The starting design is a 66-residue, three-helix minibinder directed at a TonB C-terminal domain-containing protein from unclassified Bacteroidota. All structures and binding effects described here are computed rather than measured, and may be mistaken.

Target sequence: MKYGLLFLFLMSFAVGQAQVNQQVRVDREASFPGGDEAMVAYIWQNLQPTEASKGNVIMGDIIVSVDILPDGRPENFVFLQKVGMGIDEQVQELLSKKTFVASIQNGIEVKMNIVLTIPIRARH

Starting design: SHAYRIYLKIIKAAERLAKELLKLGKISKEQYEELMSKLKEFAKDIKYERAFKNVLRQMIEIYEAQ

Predicted structure:
């Protein structure tokens, strides 16, 4: 377990600088349809006010890892940074309803992990 | 510039995840130190984004492992 993960970790860094560029060609990155700006607009337009509507609450950014399947379905949400107060769950639900643009590698749609950064700002 | 600022935010999140992996005992102190050194190198230029994303994916897999 531990030693196998260490070996892969070290090899990935070295491979990432040299071999990834030679072995895999990413023809299209996975993304939210319309890009990050469309994603943020979609989230802000559909978030329901909660405790944040009471005053000047600075909530910060949600940072979430998600797998985008070859058909554009998002799965496996892993939050690297949450804002709390029920907002994270709403964001996951809203993102789950969208069909993303799938990655294309070597001419084929494939699953790709992406990291989404979503600014959450309190409104009153 | 906008893309680079977002990239740096994700780097910061990865640094926090590295600290959590160490706290949970999922990586050694030596692995943690090497990882933090690599994250600092990745932060210098967005050209490292693909390599950084590969490392981040592995960190998430370790974090999620039972």
């Amino acid at each position: 377990m531990k030693y196998g993960l260490l070996f892969l970790f070290l090899m990935s860094f070295a491979v990432g600088q040299a071999q990834v560029n030679q072995q895999v060609r990413v023809d299209r990155e996975a993304s939210f349809p319309g890009g990050d700006e469309a994603m943020v607009a979609y989230i802000w337009q559909n978030l329901q006010p909660t405790e944040a509507s009471k005053g000047n609450v600075i909530m910060g950014d949600i940072i979430v890892s998600v797998d985008i399947l070859p058909d554009g379905r998002p799965e496996n949400f892993v939050f690297l940074q949450k804002v709390g107060m029920g907002i994270d769950e709403q964001v996951q639900e809203l993102l789950s309803k969208k069909t993303f643009v799938a990655s294309i590698q070597n001419g084929i749609e494939v699953k790709m992990n992406i990291v989404l950064t979503i600014p959450i700002r309190a409104r009153h | 510039s906008h893309a680079y600022r977002i990239y740096l935010k994700i780097i910061k999140a990865a640094e926090r995840l590295a600290k959590e992996l160490l706290k949970l005992g999922k990586i050694s102190k030596e692995q943690y130190e090497e990882l933090m050194s690599k994250l600092k190198e990745f932060a210098k230029d967005i050209k490292y984004e693909r390599a950084f994303k590969n490392v981040l994916r592995q960190m998430i897999e370790i974090y999620e492992a039972q």

Binder helices 1 and 3 lie against the target's strands. In helix 1, Lys9 forms a salt bridge with target Asp61, Ile10 rests on target Val115, and Arg16 hydrogen-bonds to target Gln81. In helix 3, Leu56, Ile60 and Glu64 together cover target Val78 and Leu80, while Arg57 meets target Asn113. Helix 2 faces the target's hydrophobic N-terminal segment through binder Gln31, Leu35 and Lys38. Each variant is compared with the reference, the best design up to that point.

## Variant 1: A43S

The A43S variant's predicted grip on the target is tighter than before, and it becomes the reference. Neither side chain at this helix 2 position holds a lasting target contact. The binder shifts and its Gln31 reaches target Phe7, so the benefit is probably indirect.

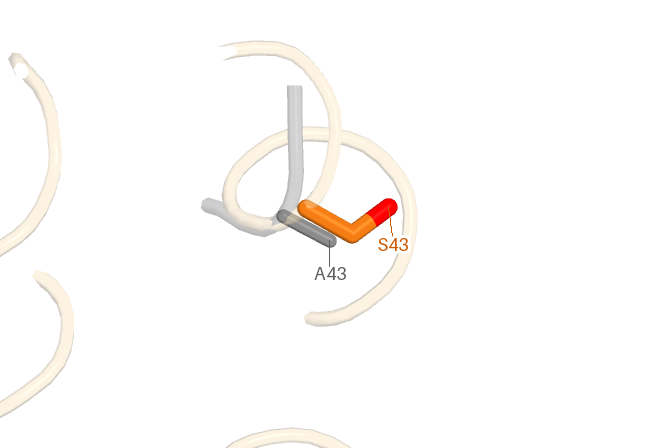
Close-up of A43S, with no target residue near enough to draw; throughout the close-ups, old side chains are gray, new ones orange and target residues blue. Each close-up shows one of several predicted models, with close polar atoms joined by dashes; the text follows the consensus of the predictions, so the two can differ.

## Variant 2: E49A

The E49A variant should bind less tightly than the reference and is dropped. Position 49, in helix 3, has no stable target partner before or after. The binder moves and its Gln58 leaves target Leu10, again suggesting an indirect effect.

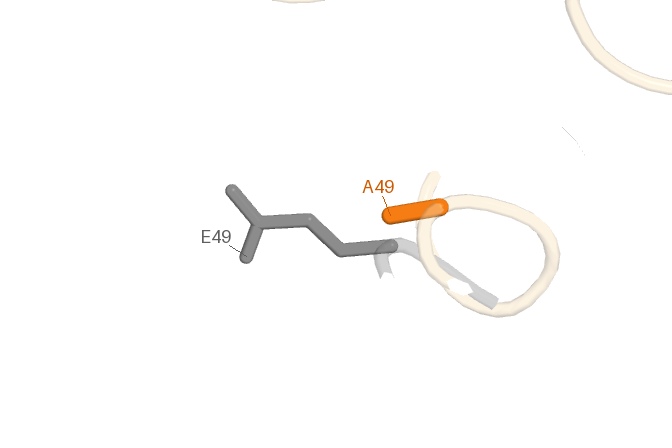
Close-up of E49A, with no target residue near enough to draw.

## Variant 3: I10V+E64Q

The I10V+E64Q variant is expected to gain affinity, and both replacements are carried forward. In helix 1, the smaller Val10 only grazes target Ile63, Val115 and Thr117, whereas isoleucine rested on Val115. In helix 3, Gln64 stays against target Val78 and adds a hydrogen bond to target Asn76.

As the binder resettles, its Ile6, Lys9 and Ala13 settle against target Thr117, Asp61 and Ile63, respectively. Valine may let helix 1 approach more closely, and glutamine offers a hydrogen-bond donor that glutamate lacks, but their contributions cannot be separated.

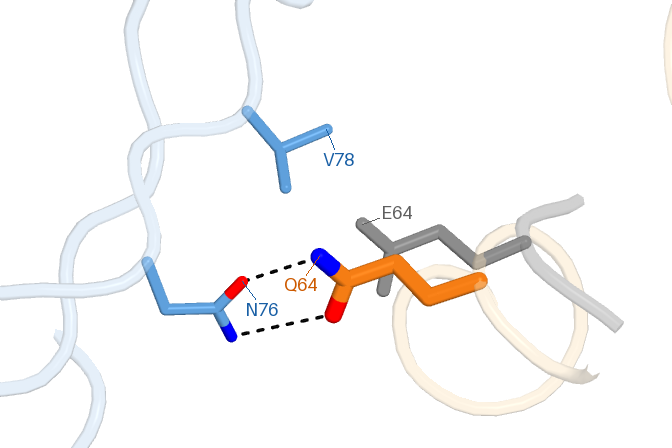
E64Q with target Asn76 and Val78.

## Variant 4: I6S+A51M

With I6S+A51M, the design likely ranks below the reference as a binder and is not kept. In helix 1, Ser6 retains little of isoleucine's contact with target Thr117. In helix 3, Met51 finds no lasting partner, like the alanine it replaces. The thinner contact at position 6 may explain the decline, although binder Gln31 picks up target Leu10.

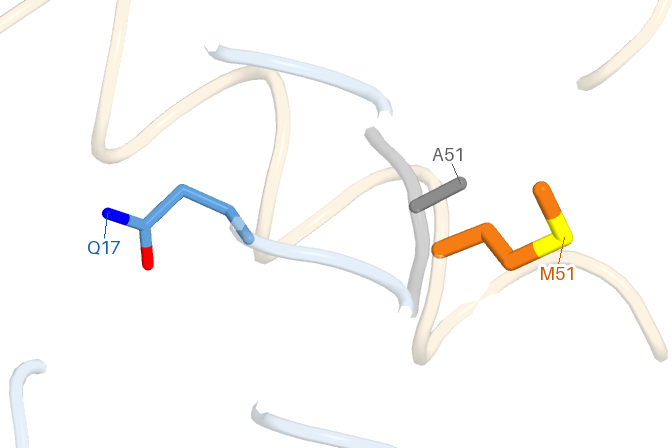
A51M with target Gln17.

## Variant 5: L17F+I27W+Q64N

The modelled grip of L17F+I27W+Q64N is far looser than before, so the reference stands. In helix 1, Phe17 covers target Val78 and Leu80, where leucine only brushed Leu80. Binder loop residue 27 loses its faint contact with target Leu6, and the shorter Asn64 keeps the bond to target Asn76 but leaves Val78.

The binder shifts, bringing Val10 onto target Ile63 but undoing the packing of Ile6 and Lys9 against target Thr117 and Asp61. Those losses may matter, though no single replacement can be blamed.

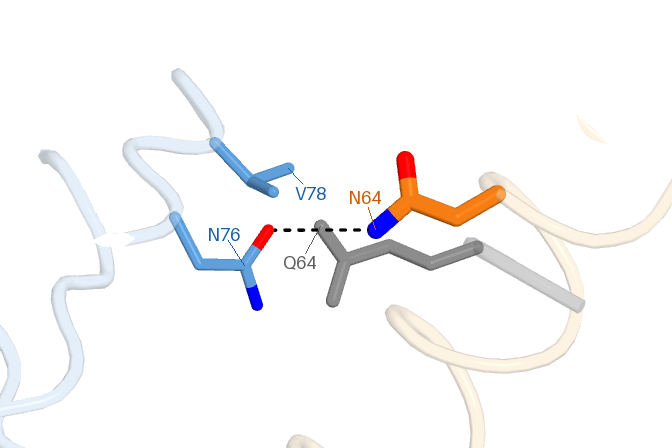
Q64N with target Asn76 and Val78.

## Variant 6: A13R

The A13R variant should bind far less tightly than the reference and is discarded. Ala13, in helix 1, sits directly against target Ile63. The variant cannot be placed reliably, so its contacts are unknown, but a long, charged side chain probably fits poorly in this close, nonpolar spot.

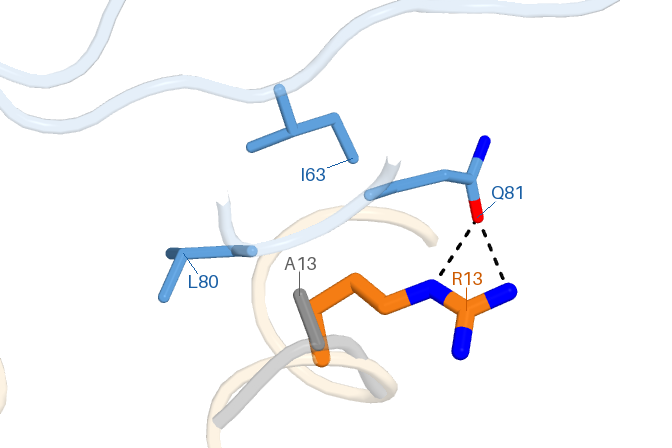
A13R with target Ile63, Leu80 and Gln81.

## Variant 7: I62L

The I62L variant is predicted to keep roughly the affinity of the reference and is not adopted. The binder shifts, and this helix 3 position loses its contact with target Leu6, which therefore appears to contribute little.

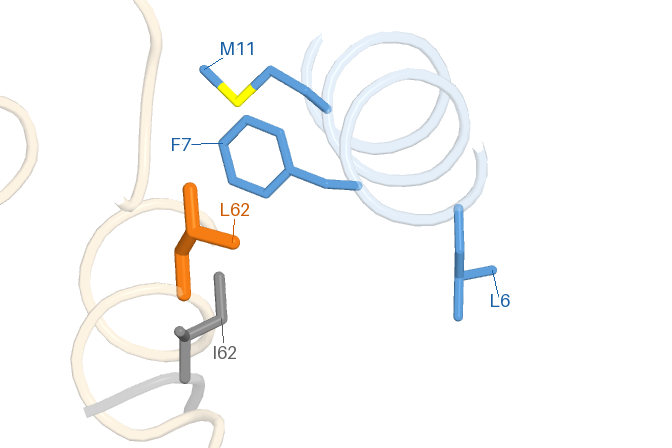
I62L with target Leu6, Phe7 and Met11.

## Variant 8: Q31N

With Q31N, the binder likely ranks alongside the reference, which is retained. In helix 2, Gln31 hydrogen-bonds to the backbone of target Tyr3 and lies against target Leu6 and Phe7. The shorter asparagine keeps only Phe7, suggesting that the other interactions are dispensable.

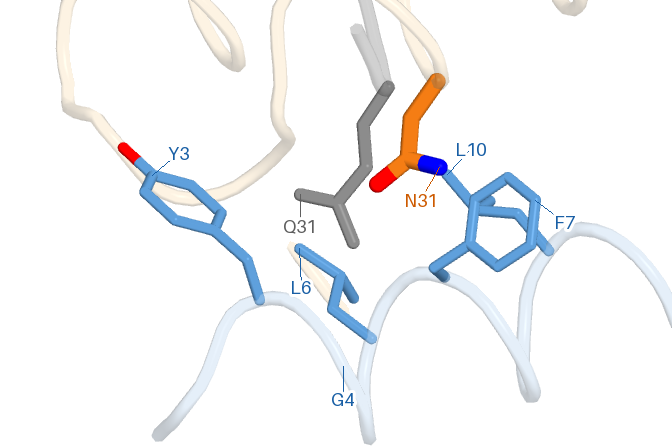
Q31N with target Tyr3, Gly4, Leu6, Phe7 and Leu10.

## Variant 9: V55L+I60K

The computed grip of V55L+I60K is much looser than before, and neither helix 3 replacement is kept. Position 55 exchanges packing against target Phe13 for a glancing contact with target Phe9, which binder Gln58 no longer packs against.

Lys60 keeps target Val78 but gives up Leu80, which binder Ala13 now meets. The lysine hydrogen-bonds to target Ser65 and the Asn76 backbone and forms a salt bridge with target Asp67. These polar gains may not repay the cost of a charge beside a hydrophobic patch, although V55L could also contribute.

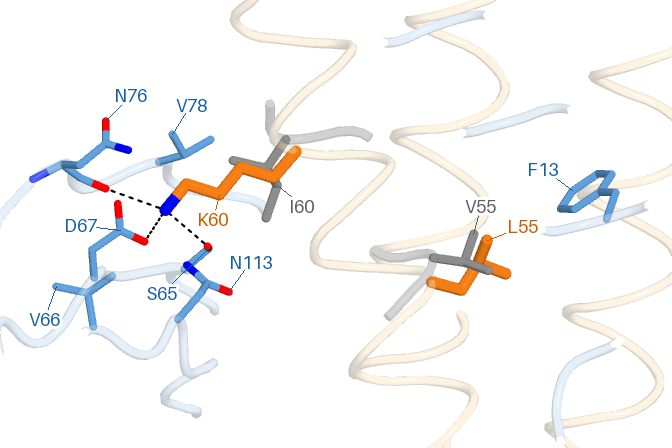
V55L+I60K with target Phe13, Ser65, Val66, Asp67, Asn76, Val78 and Asn113.

## Variant 10: R16N+L17H

The R16N+L17H variant should bind much more weakly than the reference and is set aside. In the reference, binder Arg16 hydrogen-bonds to target Gln81 and Leu17 skims target Leu80. No dependable binding arrangement emerges for the variant. Asparagine may be too short to reach Gln81, and histidine may be too polar beside Leu80.

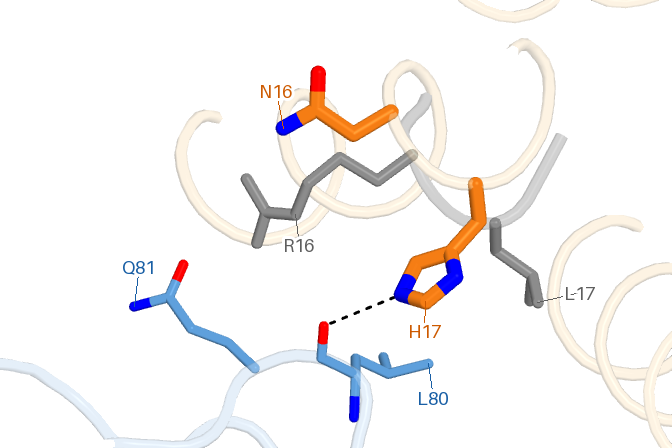
R16N+L17H with target Leu80 and Gln81.

## Variant 11: V10N+K38W

The V10N+K38W variant is expected to lose a great deal of affinity and is not retained. In a shifted pose, binder Asn10 hydrogen-bonds to target Thr117, and Trp38 in helix 2 lies on target Phe13, where lysine only brushed target Ala14. These gains do not explain the loss. One possibility is that a polar amide is costly near target Ile63 and Val115, which valine lightly touched.

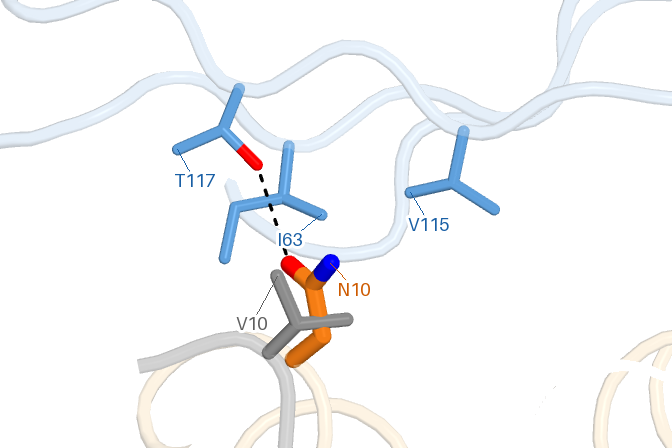
V10N with target Ile63, Val115 and Thr117.

## Variant 12: L17I+I27T+L56V

With L17I+I27T+L56V, the binder likely ranks far below the reference and is dropped. The pose changes, with binder Ile17 and Ala13 settling on target Leu80 and binder Val10 on target Ile63. However, Thr27 loses the loop's slight contact with target Leu6, and Val56 only grazes target Leu80 and Val115. Shortening Leu56, which sat firmly on Leu80, is a plausible cause but is not tested alone.

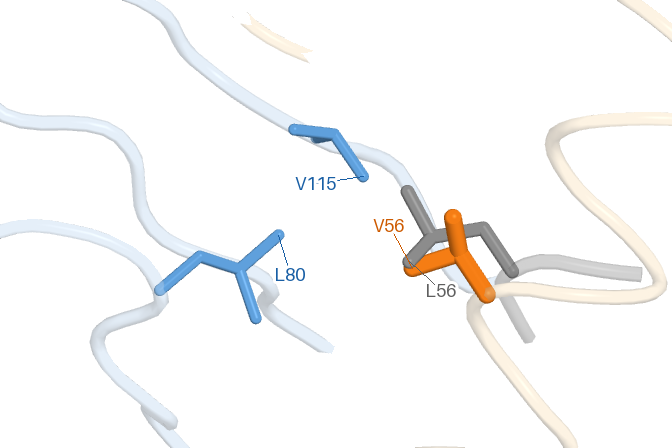
L56V with target Leu80 and Val115.

## Variant 13: Q31M+L35E+I60V

The predicted grip of Q31M+L35E+I60V is looser than before, leaving the reference unchanged. In helix 2, Met31 and Glu35 lose their predecessors' contacts with the target's N-terminal segment. Binder Val60 keeps target Val78 but trades Leu80 for Ser65, and a shift brings binder Lys9 near target Arg121. Reduced hydrophobic cover and repulsion between these positive charges could both contribute.

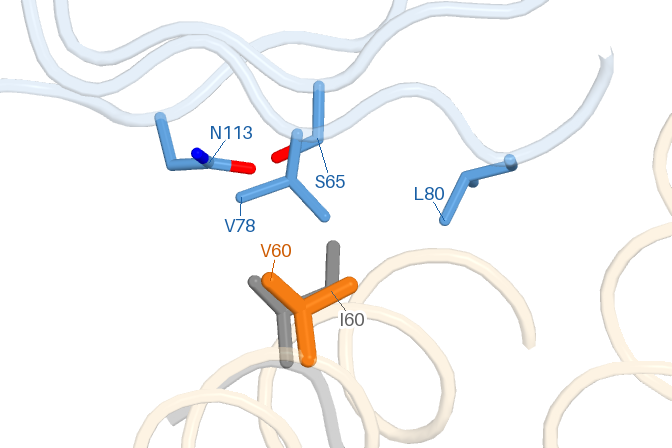
I60V with target Ser65, Val78, Leu80 and Asn113.

## Variant 14: K9Q+A13G+L17Q

The K9Q+A13G+L17Q variant should bind far less tightly than the reference and is discarded. Its position on the target is uncertain. The replacements strip helix 1 of the charge that pairs with target Asp61, the methyl group against target Ile63 and the nonpolar side chain near target Leu80. Any of these could matter, and glycine may also destabilize the helix.

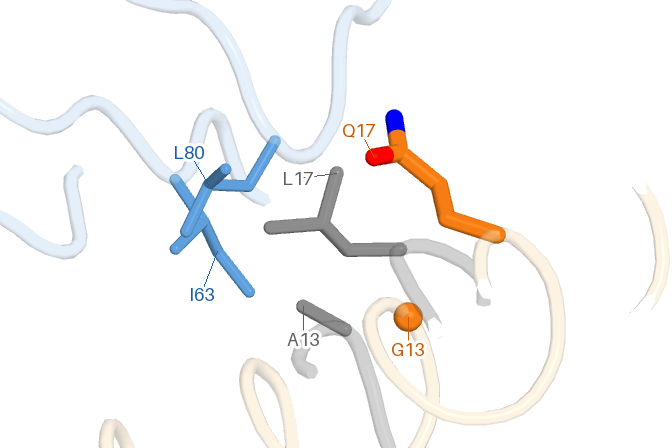
A13G+L17Q with target Ile63 and Leu80, with the variant laid onto the reference's pose.

## Variant 15: Q31E

The Q31E variant is predicted to keep about the same affinity, and the reference stays. After a shift, binder Glu31 still touches target Leu6 but loses target Phe7 and the bond to the Tyr3 backbone. As with Q31N, these interactions seem to carry little weight.

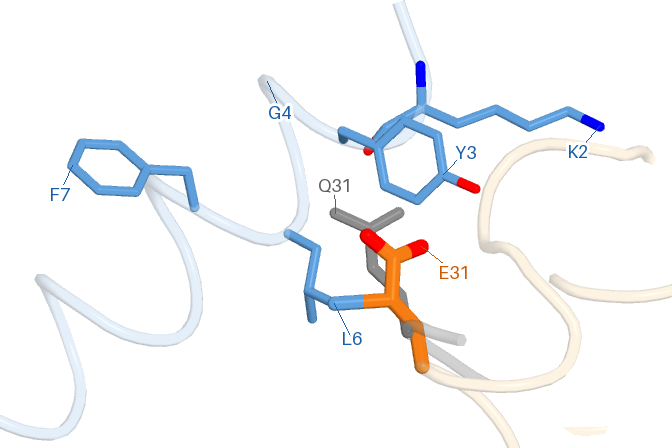
Q31E with target Lys2, Tyr3, Gly4, Leu6 and Phe7.

## Variant 16: L17F+K23D+R57L

With L17F+K23D+R57L, the binder likely ranks above the reference, and all three replacements are kept. Phe17 turns a marginal contact with target Leu80 into packing across Val78 and Leu80. Position 23, in helix 1, still has no stable partner, and Leu57 rests on target Asn113 as arginine did.

Binder Ala13 gains target Leu80, and binder Lys53 lies against target Asn113 and hydrogen-bonds to its backbone. Binder Ile6 and Gln64 leave target Thr117 and Val78, respectively. The aromatic ring plausibly suits this hydrophobic patch, but it makes the same contacts in the much poorer variant 5, so the accompanying replacements appear to matter.

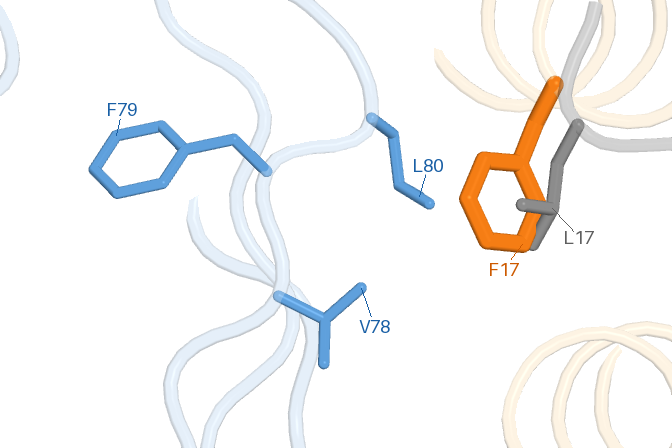
L17F with target Val78, Phe79 and Leu80.

## The final design and the target's preferences

Variant 16 is the best overall. It carries I10V+L17F+K23D+A43S+R57L+E64Q and is predicted to bind far better than the starting design.

Final design: SHAYRIYLKVIKAAERFAKELLDLGKISKEQYEELMSKLKEFSKDIKYERAFKNVLLQMIEIYQAQ

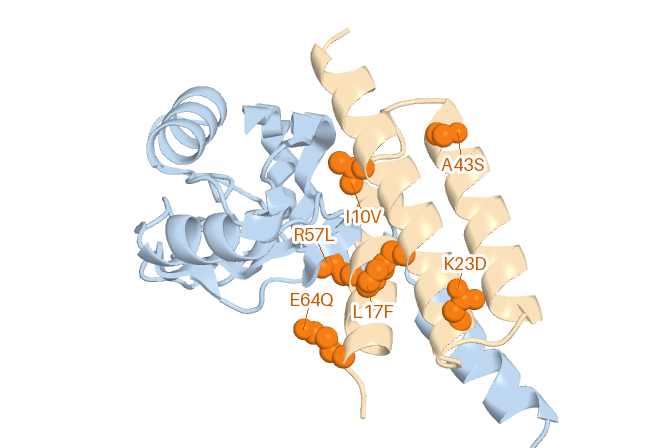
The whole final complex, with the target pale blue, the binder pale orange and side chains that differ from the start as orange spheres.

The predictions favor a binder whose helices 1 and 3 cover the target's hydrophobic strand residues Ile63, Val78, Leu80 and Val115. The preferred binder side chains are compact and nonpolar at positions 10 and 13 (valine and alanine), and larger and hydrophobic at Phe17, Leu56 and Ile60, with Tyr63 also against target Val78. Around this patch, binder Lys9 supplies a positive charge for target Asp61, while Arg16, Gln64 and Lys53 supply long hydrogen-bonding side chains for target Gln81, Asn76 and the Asn113 backbone. Binder Leu57 also rests on target Asn113.

Contacts from binder positions 31 and 62 to the target's N-terminal segment appear to matter less. The clearest feature to avoid is a bulky, charged residue at binder position 13. On the less direct evidence of combined replacements, the predictions also disfavor polar side chains at 10, 17 and 60, shorter ones at 56 and 60, and removal of Lys9 or Arg16.